A minibinder against pistachio vicilin

The starting design is an 85-residue minibinder that lays two helices, a strand and both ends of its chain against the cupin type-1 domain of vicilin Pis v 3.0101, from Pistacia vera. All structures and binding effects described here come from prediction rather than measurement.

Target sequence: TFNLFKKDPSQSNNYGQLFESEFKDYPPLQELDIMVSYVNITKGGMSGPFYNSRATKIAIVVSGEGRLEIACPHLSSSKNSGQEKSGPSYKKLSSSIRTDSVFVVPAGHPFVTVASGNQNLEILCFEVNAEGNIRYTLAGKKNIIEVMEKEAKELAFKTKGEEV

Starting binder: MSSFYFNDPFLQEKKLFAAALAVVFNDDDNVVDPSQIRRALKLLRLFDPDVESVEVEKSKDTVYIRIKKKSGKIYEKTFKYIKPN

Predicted structure:
Amino acid sequence: TFNLFKKDPSQSNNYGQLFESEFKDYPPLQELDIMVSYVNITKGGMSGPFYNSRATKIAIVVSGEGRLEIACPHLSSSKNSGQEKSGPSYKKLSSSIRTDSVFVVPAGHPFVTVASGNQNLEILCFEVNAEGNIRYTLAGKKNIIEVMEKEAKELAFKTKGEEV
Amino acid sequence: MSSFYFNDPFLQEKKLFAAALAVVFNDDDNVVDPSQIRRALKLLRLFDPDVESVEVEKSKDTVYIRIKKKSGKIYEKTFKYIKPN
Repeated sequence: TFNLFKKDPSQSNNYGQLFESEFKDYPPLQELDIMVSYVNITKGGMSGPFYNSRATKIAIVVSGEGRLEIACPHLSSSKNSGQEKSGPSYKKLSSSIRTDSVFVVPAGHPFVTVASGNQNLEILCFEVNAEGNIRYTLAGKKNIIEVMEKEAKELAFKTKGEEV
Repeated sequence: MSSFYFNDPFLQEKKLFAAALAVVFNDDDNVVDPSQIRRALKLLRLFDPDVESVEVEKSKDTVYIRIKKKSGKIYEKTFKYIKPN
């Protein structure tokens, strides 16, 4: 049998632990193109933001409560600042989650899960279309933006370091 | 912290429901695809080889799942789910 919690966590810090399967751990999952993961978010802590390049995450809250926020790609028909469309925009999906809440995060959608202050938030996840998936972290020391030179980031975002 | 190991009855049931849920959100259709049911059964049997059948009814924001074991025991539940449009 396969026990996910006997693996070393792929992330372990003050905000919790993340356990992830690999196909070599339990080859029958490779036949289905599915990975399993489990996150234990310390009360008052947060997981993310990150997005998956290929996999869709289907998640059920095992214990605790908190919040889910997903940045959803969206072509807006809004005319807030002009009279022309300027390409894709992001819409935020925000929801409370609690034990037995189910949520789906499609590939390409950055998201966060935030634990309440009262209880750890524990979530069991399946990632489908898992082969070749890459997890892109958007904050913290190893975020994808940090691989860019500082000057390039400042020009792309039209901001000074103090404004960010 | 709950154990992922299969000796927790509460987590055992939740694992079965989560596994079924994992294979029914591949698209936006409310149609039950026989290939999705076969995939669900294969995954469920990795966690519990006594699973005999699974039934899924999906609507706009809910999904009903019924899992029957060879013993005759039935796990069924309707989930409201959160998904980008």

The binder's first helix covers a hydrophobic sheet that includes target Ile58, Ile60, Val62, Val102, Val104, Leu124 and Phe126. Its second helix meets target Tyr26, Pro28, Glu31 and Leu32. In its third strand, Ile82 forms backbone hydrogen bonds with target Val102 and Val104. Binder Lys14 and Lys77 make salt bridges to target Asp100, and the binder's N-terminal loop lies beside the target's own N-terminus. Each step modifies the incumbent, the best design so far.

What does N7D do in the binder's N-terminal loop?

Result: The rank is about the same, so the starting design stays. Asp7 hydrogen-bonds to target Asn3 where asparagine has no lasting partner, but an added bond need not bring a net benefit.

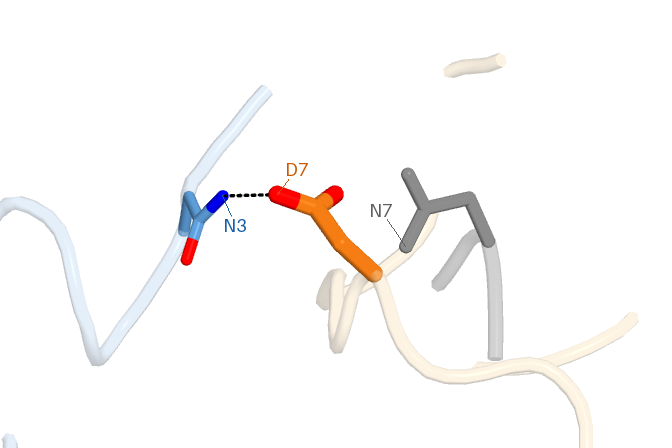
N7D with the old binder overlaid on the new pose, showing the old side chain in gray, the new in orange and target Asn3 in blue. In every panel, a dashed line is a polar contact in that particular model; only those that persist from model to model count as bonds in the text.

How do S3I in that loop, R39M in the second helix and I82Y in the third strand fare together?

Result: Predicted affinity decreases sharply, and the set is dropped. Ile3 gains contact with target Tyr26 and Leu29, but Met39 cannot make arginine's hydrogen bond to the target Leu32 backbone. Tyr82 keeps the strand pairing while losing target Leu93, and binder Lys42 loses its salt bridge to target Glu31. No single replacement can be blamed.

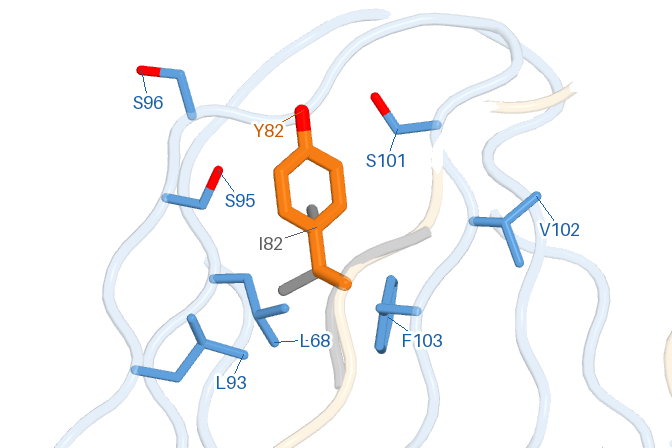
I82Y beside target Leu93, Ser95, Val102 and Phe103.

What follows from F25L in the first helix?

Result: The variant comes out ahead in the prediction and becomes the incumbent. Leucine touches target Ile58 and Val104 just as phenylalanine does, and the Lys42 salt bridge is lost. The smaller side chain may fit more comfortably, though the contacts do not explain the gain.

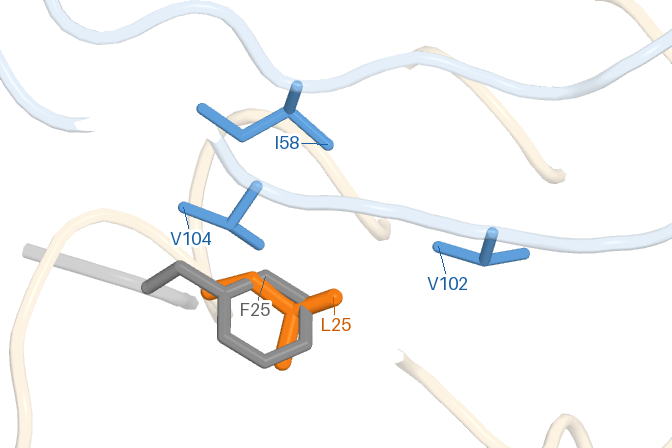
F25L beside target Ile58, Val102 and Val104.

And A18G, in the same helix?

Result: Predicted affinity increases slightly, and Gly18 is kept. Alanine rests against target Leu124 and Phe126, whereas glycine only grazes Ile60 and Phe126. Glycine usually destabilizes a helix, but losing the methyl group may let this one settle better on the sheet.

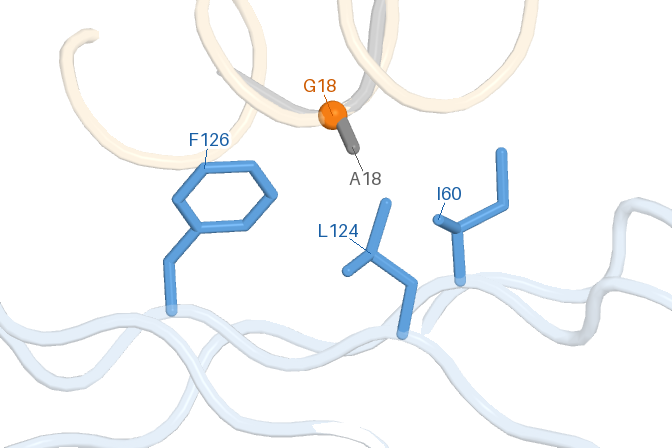
A18G beside target Ile60, Leu124 and Phe126.

Does K77R in the third strand matter?

Result: Predicted affinity holds steady, and Lys77 stays. Either positive side chain forms the salt bridge to target Asp100.

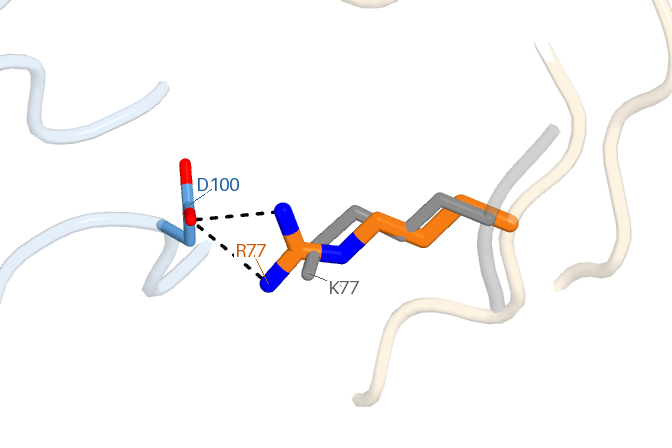
K77R beside target Asp100.

What happens with K14Q in the first helix?

Result: It ranks level with the incumbent and is not kept. Glutamine still touches target Val62 and trades the Asp100 salt bridge for a hydrogen bond, apparently an adequate substitute.

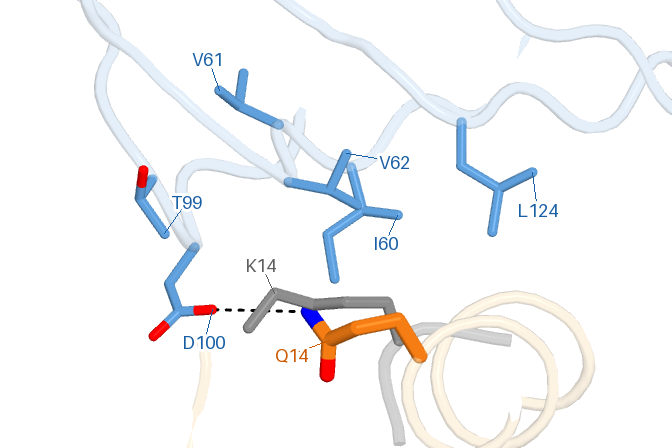
K14Q among target residues including Val62 and Asp100.

Where do S3I and F4I in the loop, with L46I in the second helix, leave the design?

Result: Its rank hardly moves, and none is adopted. Ile3 finds no stable partner, and Ile4 gives up phenylalanine's packing against target Phe2, Leu4 and Val36. Ile46 retains target Tyr26 and Pro28 and adds Phe2 and Leu29, so gains may offset losses.

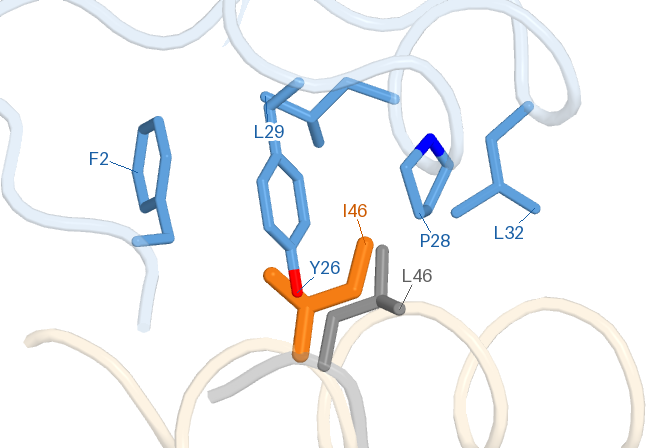
L46I beside target Phe2, Tyr26, Pro28 and Leu29.

What about K77H in the third strand?

Result: The prediction is essentially unchanged, and lysine remains. Histidine, shorter and mostly neutral, loses the salt bridge to target Asp100. That bridge seems dispensable, although new contacts from the binder's N-terminal loop may compensate.

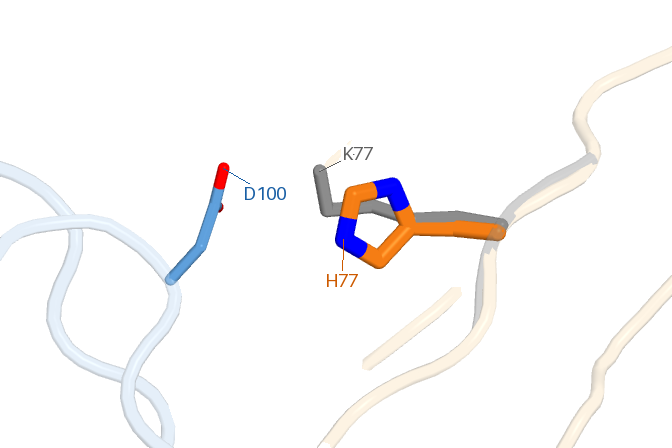
K77H with target Asp100.

How does the same strand respond to I82S?

Result: Predicted affinity stays about the same, and Ile82 is retained. Serine loses the packing against target Leu93, Ser95 and Phe103 but preserves the backbone bonds to Val102 and Val104. Those bonds need no particular side chain, which may explain the tolerance.

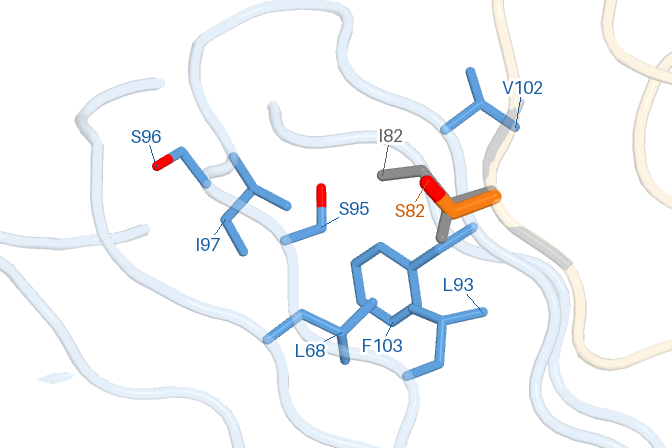
I82S with target Leu93, Ser95, Val102 and Phe103.

What does P84I do in the binder's tail?

Result: It roughly ties with the incumbent, which keeps proline. Both side chains touch target Ile70, Cys72 and Leu93. Isoleucine exchanges target Pro106 and His109 for Leu75, seemingly an even trade.

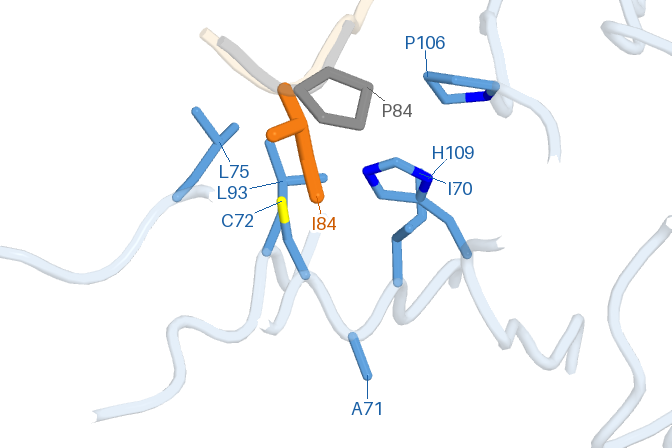
P84I among target Ile70, Cys72, Leu75, Leu93, Pro106 and His109.

What if S3Y and N7D in the loop accompany K15L in the first helix?

Result: This design is predicted to bind more tightly, and all three carry forward. Tyr3 makes a backbone hydrogen bond with target Phe2, which serine only brushes, and Asp7 bonds to target Asn3. Leu15 settles against target Leu124 and Phe126, where lysine makes little contact. Leucine suits that nonpolar surface, but this step alone cannot assign the credit.

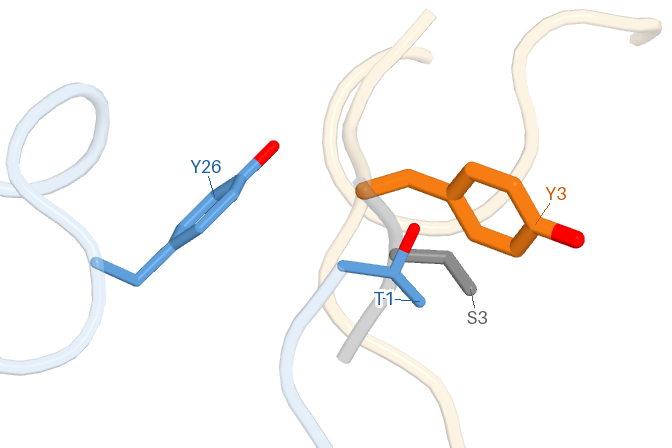
S3Y with target Thr1 and Tyr26.

What happens when Y3S restores the loop's serine?

Result: There is no appreciable change in rank, so Tyr3 stays. Serine now makes the same backbone bond with target Phe2, suggesting that the ring contributes little to the preceding gain.

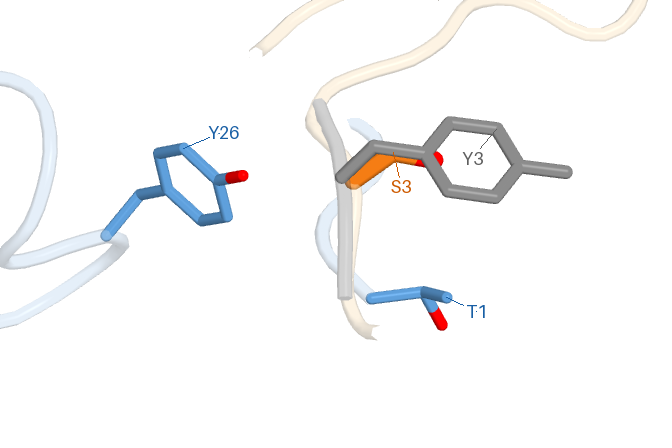
Y3S with target Thr1 and Tyr26.

How do Y5D and F6Y in the loop combine with L21K in the first helix?

Result: The variant falls far behind in the prediction and is set aside. Asp5 stays against target Asn3 but loses tyrosine's packing with Thr1 and Phe2 and its backbone bond to Phe2. Tyr6 keeps target Phe5 but loses Leu4 and Leu124. Lys21 still meets target Val102, bringing a charge to a hydrophobic patch. Added polarity plausibly costs affinity in the model, though the individual effects are unresolved.

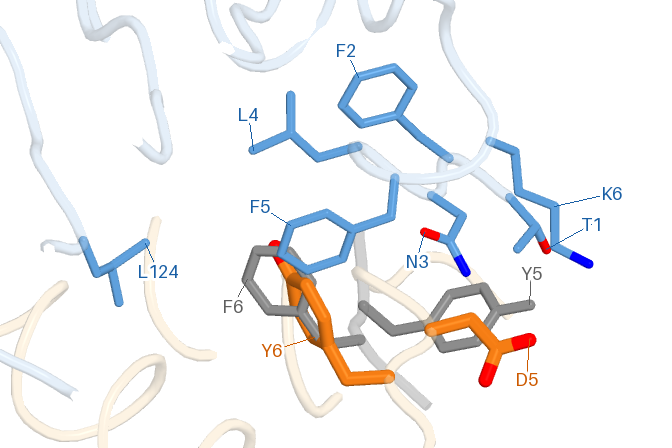
Y5D and F6Y with target Thr1 through Lys6 and Leu124.

And Y5H in the loop, with L11R and L21F in the first helix?

Result: Predicted binding is comparable, and the incumbent stands. His5 keeps the backbone bond to target Phe2 with less packing. Arg11 leaves target Val62 but gains a hydrogen bond to Tyr38 and a salt bridge to Glu122. Phe21 reaches beyond target Val102 to Ile58 and Ile60. These changes may balance, or each may be small.

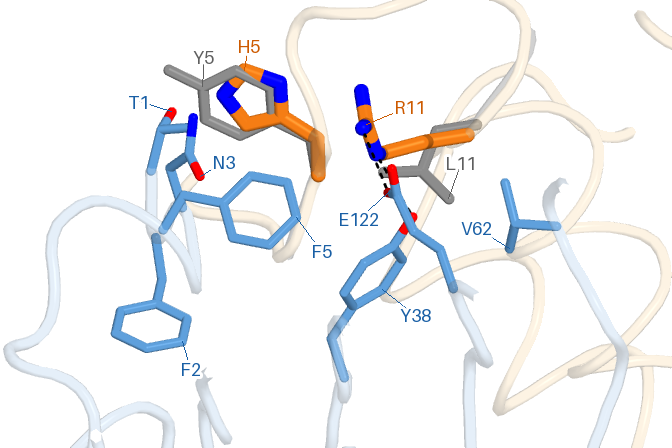
Y5H and L11R with target Phe2, Tyr38, Val62 and Glu122.

Does K80V in the third strand shift the ranking?

Result: It scarcely does, and Lys80 remains. Either residue only skims target Val102, so the position appears peripheral.

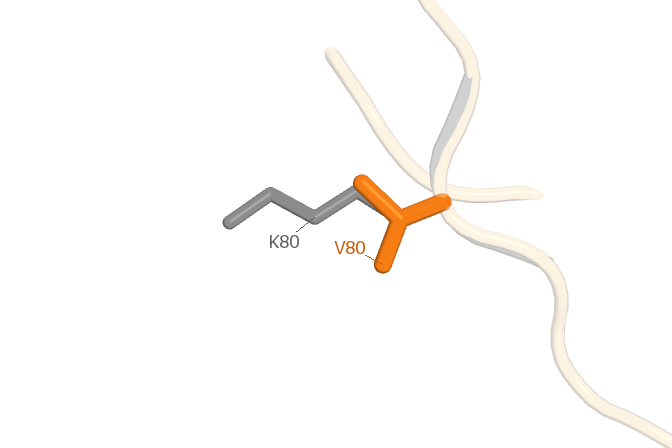
K80V, with no target residue near enough to draw.

What comes of K83F in the tail?

Result: The two designs rank about equally, and lysine stays. Phenylalanine lies against target Val104 as lysine does, while neighboring binder Pro84 trades target Leu93 for His74.

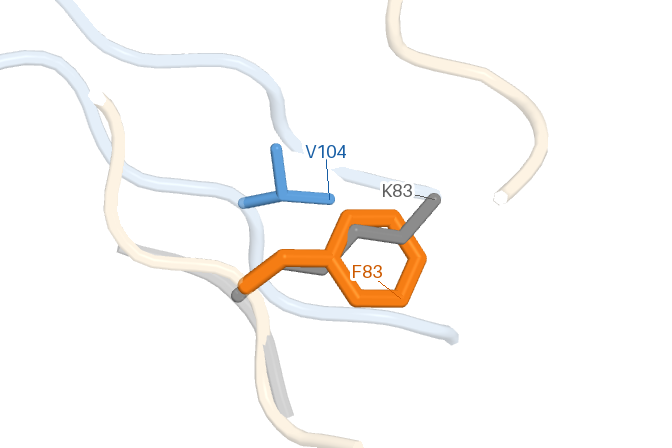
K83F beside target Val104.

How does I82M fare in the third strand?

Result: Predicted affinity is little changed, so isoleucine remains. Methionine loses target Leu93 but keeps Phe103 and the backbone pairing, echoing the tolerance for serine.

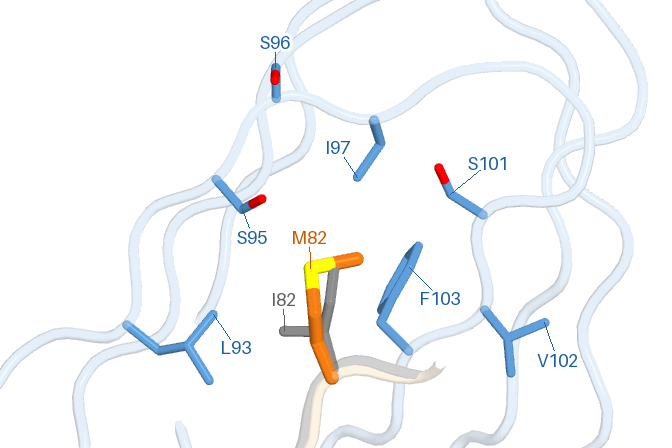
I82M with target Leu93, Val102 and Phe103.

What is the effect of K83R in the tail?

Result: It comes out even in the prediction and is not adopted. Arginine preserves both the positive charge and the contact with target Val104.

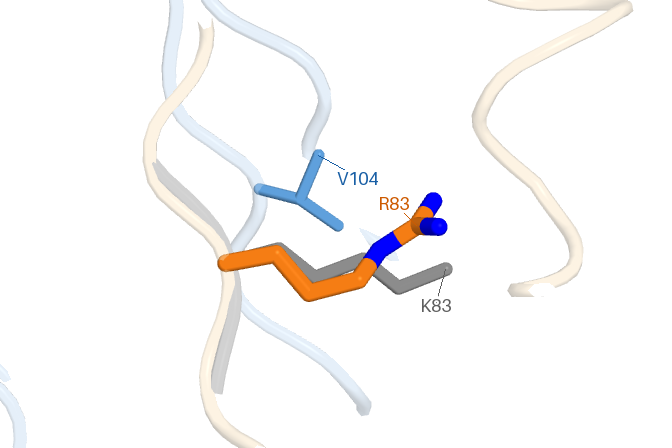
K83R beside target Val104.

What does D7S do in the N-terminal loop?

Result: The rank is much the same, and Asp7 stays. Serine loses the hydrogen bond to target Asn3, which again seems to matter little. With both Tyr3 and Asp7 individually replaceable, K15L is the likeliest source of their shared gain, although it is never tested alone.

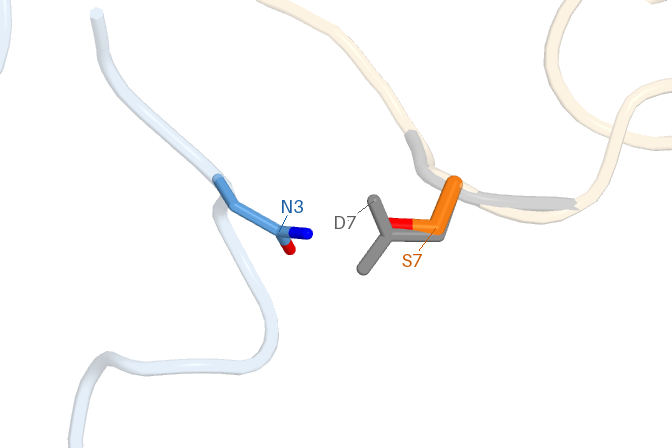
D7S beside target Asn3.

The best design in the series carries S3Y, N7D, K15L, A18G and F25L. It ranks far higher than the start, and its interface is predicted with confidence.

Final binder: MSYFYFDDPFLQEKLLFGAALAVVLNDDDNVVDPSQIRRALKLLRLFDPDVESVEVEKSKDTVYIRIKKKSGKIYEKTFKYIKPN

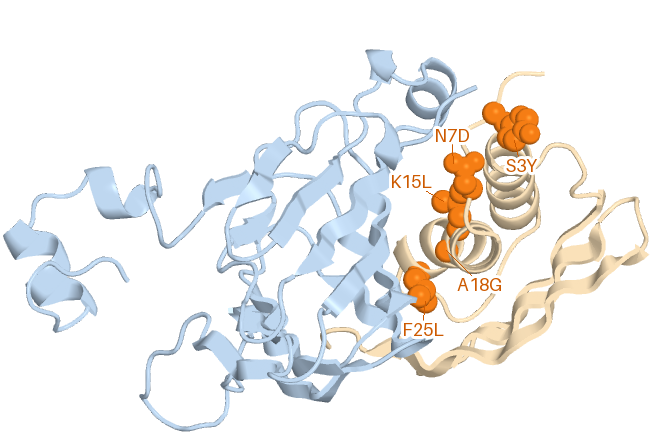
The final complex, with the target pale blue, the binder pale orange and side chains differing from the start as orange spheres.

What, then, does this target want from a binder? The predictions favor a nonpolar helix face fitted to its hydrophobic sheet: binder Leu15 against target Leu124 and Phe126, Leu21 against Val102, and Leu25 against Ile58 and Val104. More bulk is not always better, since leucine outranks phenylalanine at position 25 and glycine slightly outranks alanine at 18.

Around that core, binder Phe4, Tyr5 and Phe6 supply aromatic packing against the target's N-terminus, while Leu43, Leu46 and Phe47 cover the patch around target Leu29 and Leu32. Binder position 82 pairs its backbone with target Val102 and Val104, accepting isoleucine, methionine or serine, and proline or isoleucine at 84 meets target Ile70 and Cys72. Binder positions 7, 14, 77, 80 and 83 can each go uncharged with little predicted effect.

The predictions disfavor Y5D, F6Y and L21K together, which make hydrophobic contacts more polar, and S3I, R39M and I82Y together, which cost the second helix its polar links to target Glu31 and Leu32. Both warnings apply to the combinations, since none of those replacements is examined alone.